User: The surface this nanobody covers on CsgH, a Pseudomonas chaperone of curli-like amyloid fiber formation, is a set of strands and their adjoining loops. What holds the binder there?

Target: MIDLSQLIVAIDTHREGTAVLIRPHIENPTPLTLRYRMAVRQRSSAGTSSISQQGDVQTGTTPAFVRLSIPPEAECQIHLELFQDGVLIKTLDQNCDDTRT

Starting nanobody: EVQLVESGGGLVQPGRSLTLSCAASGFTFSSYVMGWYRQAPGKQRELVAAIYGRYTSEADSVKGRFTISRDNAKNSIYLQMNSLRPEDTALYYCAAARPGYLRDPDYWGQGTQVTVSS

Predicted structure:
């Protein structure tokens, strides 16, 4: 099991009108690749919906943003799970309009 | 051009505190991962603390004693070092990396010496 005590897990978000751009990424002092599962849930007066995505995050790369249509009036939450060799090691919950700055 | 200028090092007794500062210029500060590294004599350089936006990390050896912070208006990061020990003696470097590249930063400062001794 790799030492993950200095792992930073971030969800980059950026809003362009009714679109939200979402990107998970990691920082680590040594090379690392993790599997992620991300669920984006939105809720409004019109109902609720959920979008799931999975893939890899790794040091030394910058993945493309995923673009989702999420109106500004909708309640929107991101749930991110990271796995190493199939074992859940980290979760992060964040609002879709939350910025890292 | 890009500059990272460290300050705040010195000679202190064990148990005391120091605050290191790093002023950055020449790049878009908010888009970079910033870190403090240290290198003790005869040892490899190691990451002490990192900050990206509001996300922070500290090495286990300094957790609870050292805190990294940032001030975007001053394009600066800081390292508050409390309860200093002789094993914290090292040359401390500020570094800046593109996202995802914390293990191989793009820019380095010249370093500031911290010496903890009786």
């Amino acid at each position: 099991m790799i030492d993950l005590s200095q792992l930073i897990v971030a969800i980059d978000t950026h809003r362009e009108g009714t679109a939200v751009l979402i990107r998970p990424h990691i920082e680590n002092p040594t090379p690392l690749t993790l599997r992620y599962r991300m669920a984006v849930r939105q809720r409004s007066s019109a109902g609720t919906s959920s979008i799931s995505q999975q893939g890899d995050v790794q040091t030394g790369t910058t993945p493309a943003f995923v673009r989702l249509s999420i109106p500004p009036e909708a309640e929107c939450q991101i749930h991110l799970e990271l796995f190493q060799d199939g074992v859940l090691i980290k979760t992060l919950d964040q609002n879709c309009d939350d910025t890292r700055t | 051009e890009v500059q990272l200028v460290e300050s705040g090092g010195g000679l202190v007794q064990p148990g005391r505190s120091l605050t290191l500062s790093c002023a950055a210029s020449g790049f878009t500060f908010s888009s970079y991962v910033m870190g403090w590294y240290r290198q003790a004599p005869g040892k490899q350089r190691e990451l002490v603390a990192a900050i990206y936006g509001r996300y922070t990390s500290e090495a286990d050896s300094v957790k609870g004693r050292f805190t990294i912070s940032r001030d975007n208006a001053k394009n600066s990061i800081y390292l508050q070092m409390n309860s200093l020990r002789p094993e914290d003696t090292a040359l401390y470097y500020c570094a800046a990396a593109r996202p995802g590249y914390l293990r191989d930063p793009d820019y380095w400062g010249q370093g500031t010496q911290v010496t903890v001794s009786s």

Expert: With each chain numbered sequentially, the binder's CDR2 lies across target I8, A10, D12 and Q94, while CDR3 follows target E27 to P31 and the loop at G60. All structures, and all verdicts on whether binding rises, falls or holds, are computed rather than measured.

User: What does E58→T + L102→R do?

Expert: Binder E58 only grazes target S5 and Q6, while L102 rests against target E27 and hydrogen-bonds to it through its backbone. The variant is inferior by the score, so the parent sequence, the best so far, stays. R102 still touches E27 but loses the bond, and binder Y101 and K63 lose their bonds to target G60 and S5. CDR3 may shift, though neither replacement can be blamed alone.

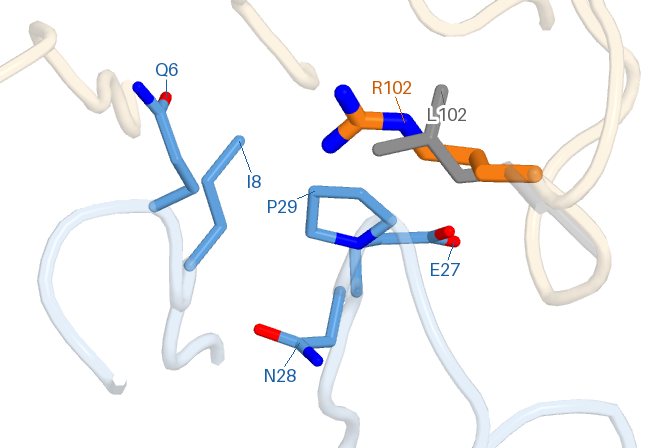
L102→R is shown with target Q6, I8 and E27 to P29, with the old side chain gray, the new one orange and target residues blue. Only one of the repeated predictions is pictured each time, with dashes for its possible hydrogen bonds; the text goes by what most predictions agree on, which may be fewer bonds.

User: And V33→W?

Expert: V33, in CDR1, sits against target E27. The predicted effect is strongly negative, and no reliable binding pose emerges. Tryptophan is probably too large for the space.

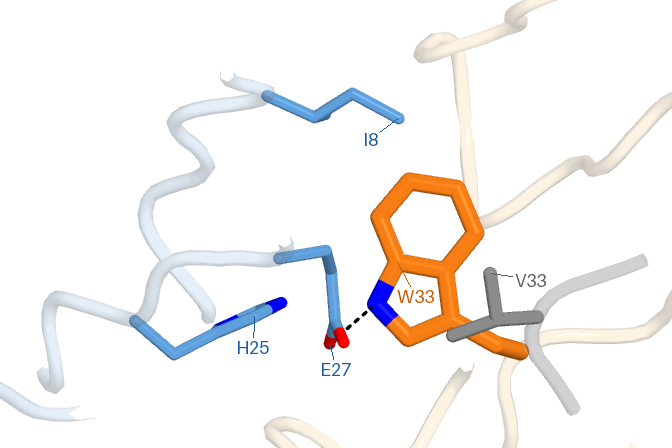
V33→W is shown with target I8, H25 and E27.

User: What about A50→L?

Expert: A50, in CDR2, lightly brushes target I8. Predicted affinity is much lower. The binder's placement becomes uncertain, perhaps because only a small side chain fits here.

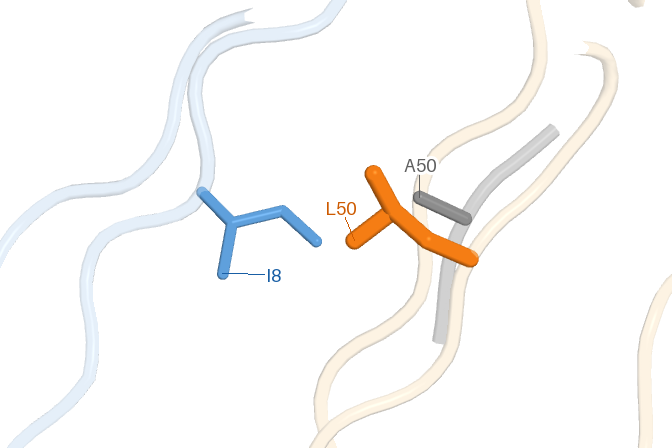
A50→L appears beside target I8.

User: How does P99→Q + R103→Y fare?

Expert: In CDR3, the backbone of P99 bonds to target T62, and R103 lies on target P29, T30 and P31. This variant is far superior by the score and becomes the parent sequence. Q99 hydrogen-bonds to target R23 and touches H25. Y103 keeps the arginine's contacts, reaches target T59 and G60, and pairs backbone to backbone with target N28, which binder L102 now also touches. An aromatic ring plausibly suits these proline-bearing loops, and removing the binder's proline may let CDR3 settle, but the contributions are not separated.

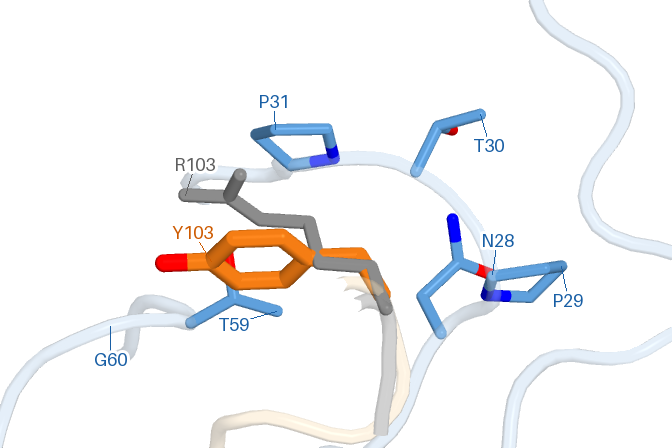
R103→Y is shown with target N28 to P31, T59 and G60.

User: What happens with Y55→V + L102→D?

Expert: Y55, in CDR2, touches target A10 and hydrogen-bonds to Q94, while L102 lies against target E27 and N28. The pair is predicted to destabilize the complex greatly, leaving no dependable pose. Aspartate could repel E27, and valine covers less of the strands than a ring does; either might be responsible.

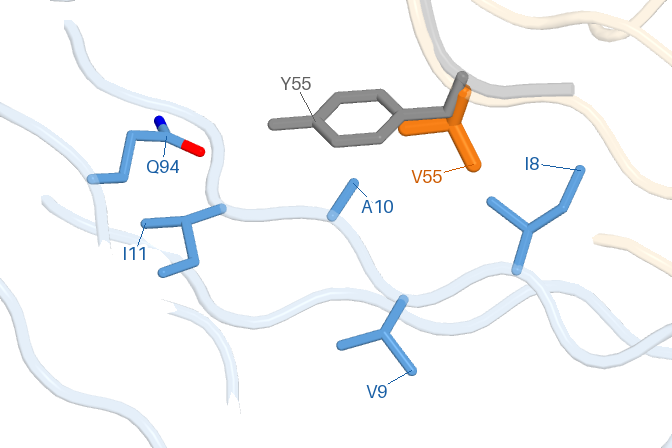
Y55→V is overlaid on the parent pose beside target I8 to I11 and Q94.

User: And Y101→F + L102→I?

Expert: Y101, in CDR3, rests on target G60 and bonds to its backbone, next to L102 on target E27 and N28. The predicted effect is strongly negative, with no trustworthy geometry. The cause could be the missing hydroxyl, isoleucine's branching close to the backbone, or both.

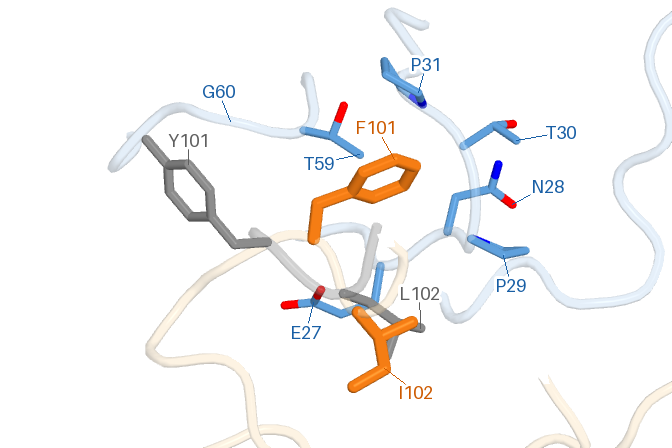
Y101→F + L102→I is overlaid on the parent pose with target E27 to P31, T59 and G60.

User: What does L102→R do alone?

Expert: It replaces the leucine that lies against target E27 and N28. Predicted affinity is far lower, and the binder cannot be placed reliably. Although a positive charge looks attractive beside E27, the position seems to depend more on leucine's shape.

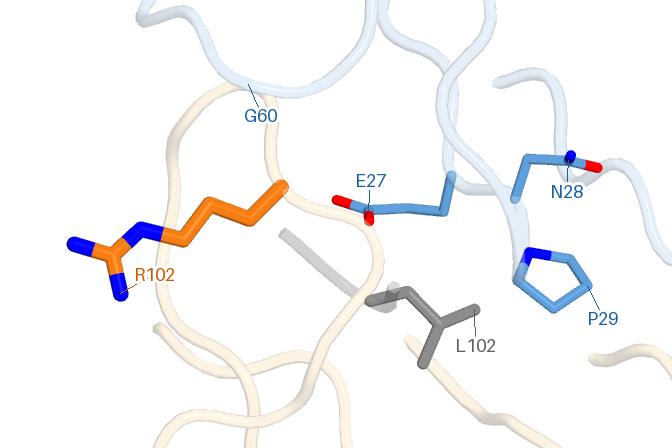
L102→R is overlaid on the parent pose near target E27, N28, P29 and G60.

User: What about A59→T + R98→S?

Expert: Binder A59, in CDR2, just reaches target Q6, and R98, in CDR3, just reaches target E27. The variant is far inferior by the score and has no settled pose. Such marginal contacts do not explain the result.

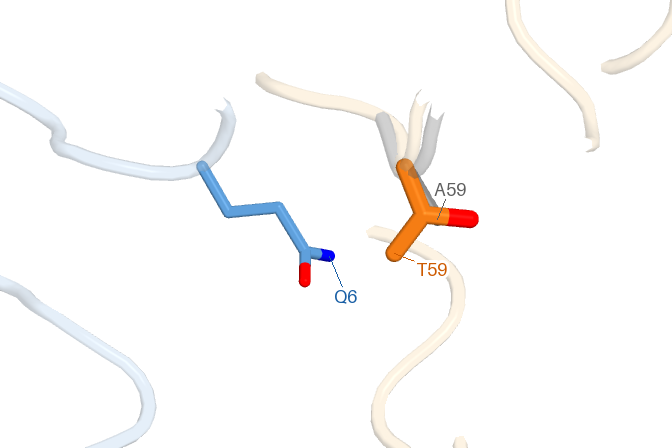
A59→T is overlaid on the parent pose beside target Q6.

User: How about S57→T + Y103→I?

Expert: S57, in CDR2, bonds to the backbone of target Q6 and touches Q6 and I8, while Y103 spans the target loops around P29 and G60. The combination is predicted to be very harmful, and the arrangement becomes uncertain. Threonine's extra methyl may crowd its site, or isoleucine may fail to bridge the loops.

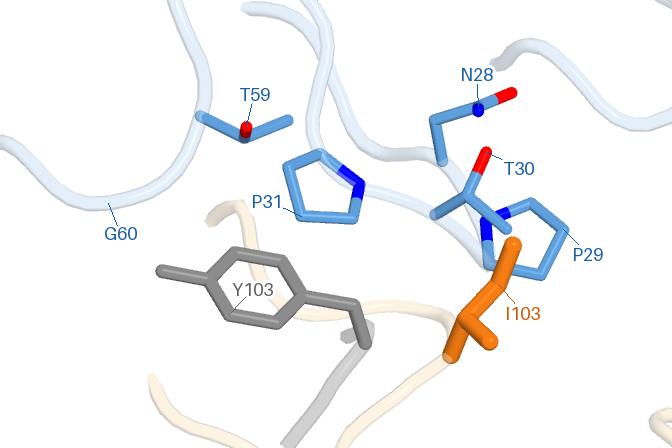
Y103→I is overlaid on the parent pose with target N28 to P31, T59 and G60.

User: And L102→H + Y103→H?

Expert: Together these binder residues cover target E27 to P31, T59 and G60. Predicted affinity is much lower, with no convincing pose. Polar histidines may be poor substitutes for that broad packing surface, though their separate effects are unknown.

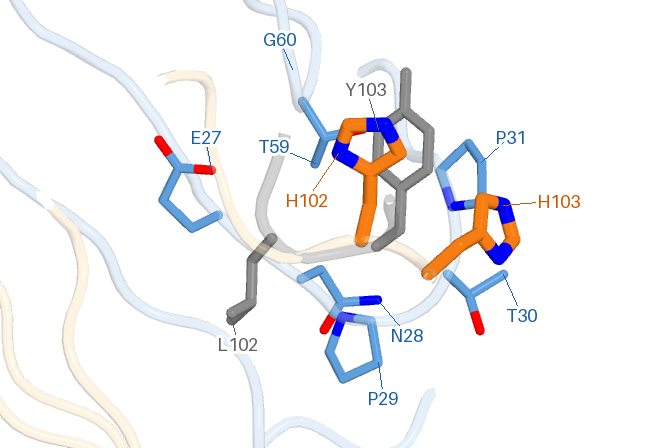
L102→H + Y103→H is shown with target E27 to P31, T59 and G60.

User: What does G100→R do in the binder?

Expert: The backbone of this CDR3 glycine bonds to target E27 and to the backbone of target G60. The replacement is predicted to destabilize the complex severely. No clear pose remains, probably because so close an approach needs glycine's small size or flexibility.

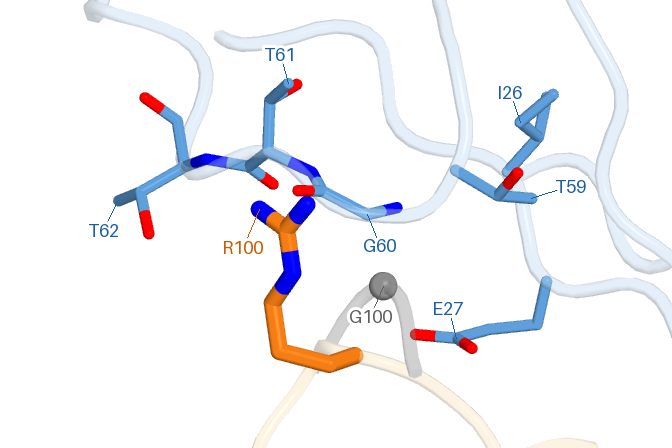
Binder G100→R is overlaid on the parent pose with target I26, E27 and T59 to T62.

User: What about Y103→F?

Expert: Y103 lies across target P29 to P31, T59 and G60, with a backbone bond to N28. The predicted effect is strongly negative, and the placement is unreliable. Only the hydroxyl is removed, so it appears to matter, but the contacts do not show why.

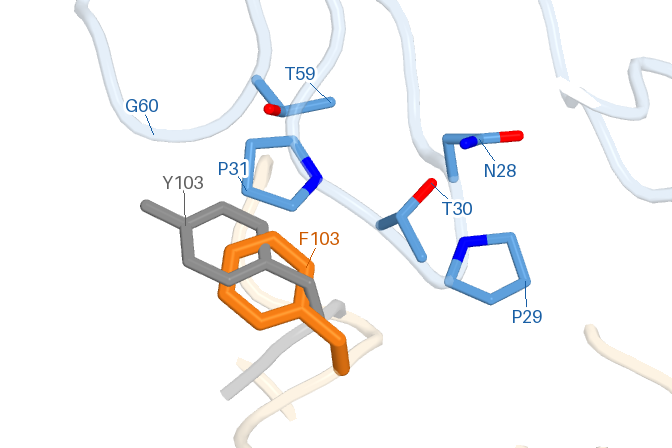
Y103→F is shown with target N28 to P31, T59 and G60.

User: And Y55→R?

Expert: Y55 contacts target A10 and bonds to Q94. This variant is far inferior by the score, without a dependable pose. A flexible, charged side chain probably suits the nonpolar patch around A10 less well than a ring.

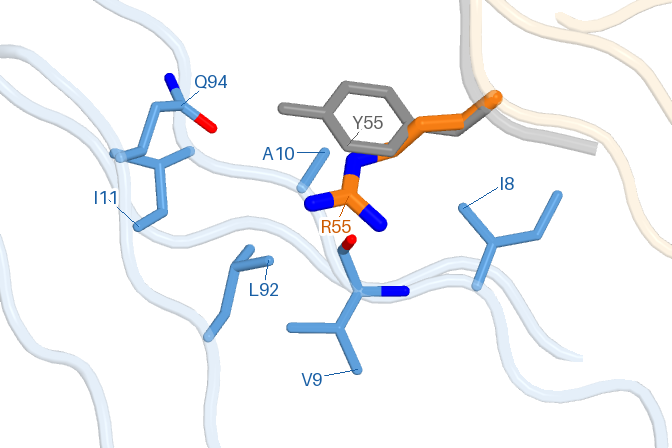
Y55→R is overlaid on the parent pose with target I8 to I11, L92 and Q94.

User: How does A50→T + S57→L fare?

Expert: Both binder residues lie by target I8, and S57 also bonds to the backbone of target Q6. The pair is predicted to be very harmful. No pose is well defined, but crowding would fit the earlier variants that enlarge either position.

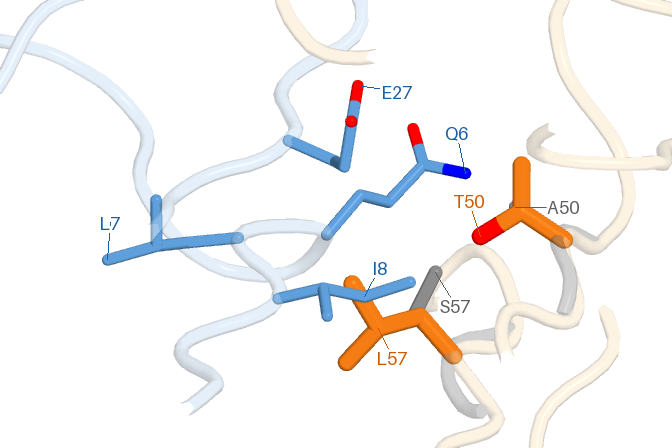
A50→T + S57→L is overlaid on the parent pose with target Q6, L7, I8 and E27.

User: What happens with G53→R?

Expert: G53, in CDR2, has no consistent contact with the target. Predicted affinity is higher, and this variant becomes the parent sequence. R53 forms a salt bridge with target D12, the likely source of the gain. Binder R54 now sits near the like charge of target R100, apparently a tolerable cost.

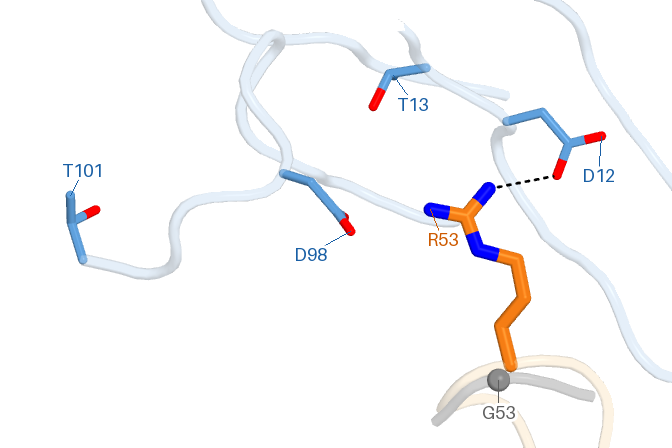
G53→R is shown with target D12, T13, D98 and T101.

User: And Y55→F + Y101→R?

Expert: In this parent, Y55 touches target I8 and A10 and bonds to Q94, while Y101 bonds to target G60 and, through its backbone, to E27. The pair is predicted to be harmless, scoring about the same, and is not carried forward. F55 touches target A10 and L92 without the Q94 bond, R101 keeps only the E27 bond, and binder Y52 loses contact with target I8. Unless the replacements offset each other, the ring matters more than the hydroxyl at 55, and 101 is fairly tolerant. That casts suspicion on isoleucine in the earlier Y101→F + L102→I.

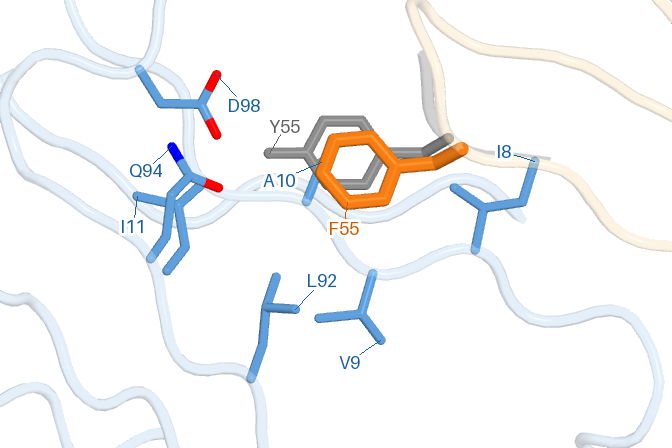
Y55→F is shown with target I8 to I11, L92, Q94 and D98.

User: Which sequence is best overall?

Expert: The one carrying G53→R + P99→Q + R103→Y, which is far superior to the start by the score and has a confidently predicted interface.

Final nanobody: EVQLVESGGGLVQPGRSLTLSCAASGFTFSSYVMGWYRQAPGKQRELVAAIYRRYTSEADSVKGRFTISRDNAKNSIYLQMNSLRPEDTALYYCAAARQGYLYDPDYWGQGTQVTVSS

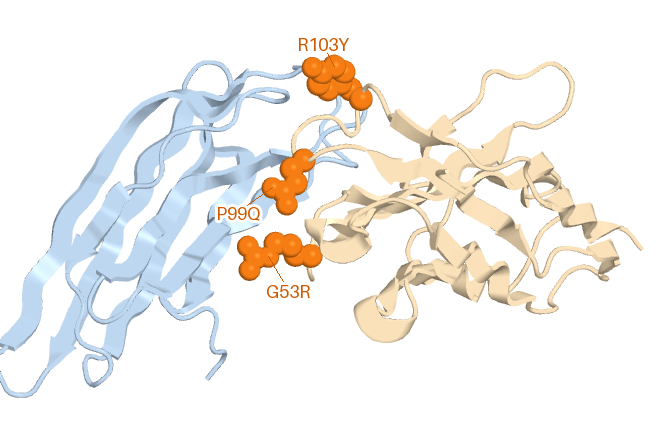
The final complex shows the target in pale blue and the binder in pale orange, with side chains that differ from the start as orange spheres.

User: What does this target want from a binder?

Expert: The predictions favor a CDR3 whose backbone hydrogen-bonds to target E27, N28 and G60, with glycine at binder position 100, leucine at 102 and tyrosine at 103. Glutamine at 99 accompanies that tyrosine, but its own value is unresolved.

In CDR2, they favor an aromatic ring at 55 over target A10 and arginine at 53 facing target D12. Binder Y52 lies across the strands and R54 pairs with target D98, though neither is varied.

They disfavor extra bulk at binder positions 33, 50 and possibly 57, arginine at 55, 100 or 102, and even phenylalanine at 103. Added positive charge appears to help where it reaches an acidic residue without displacing a close fit.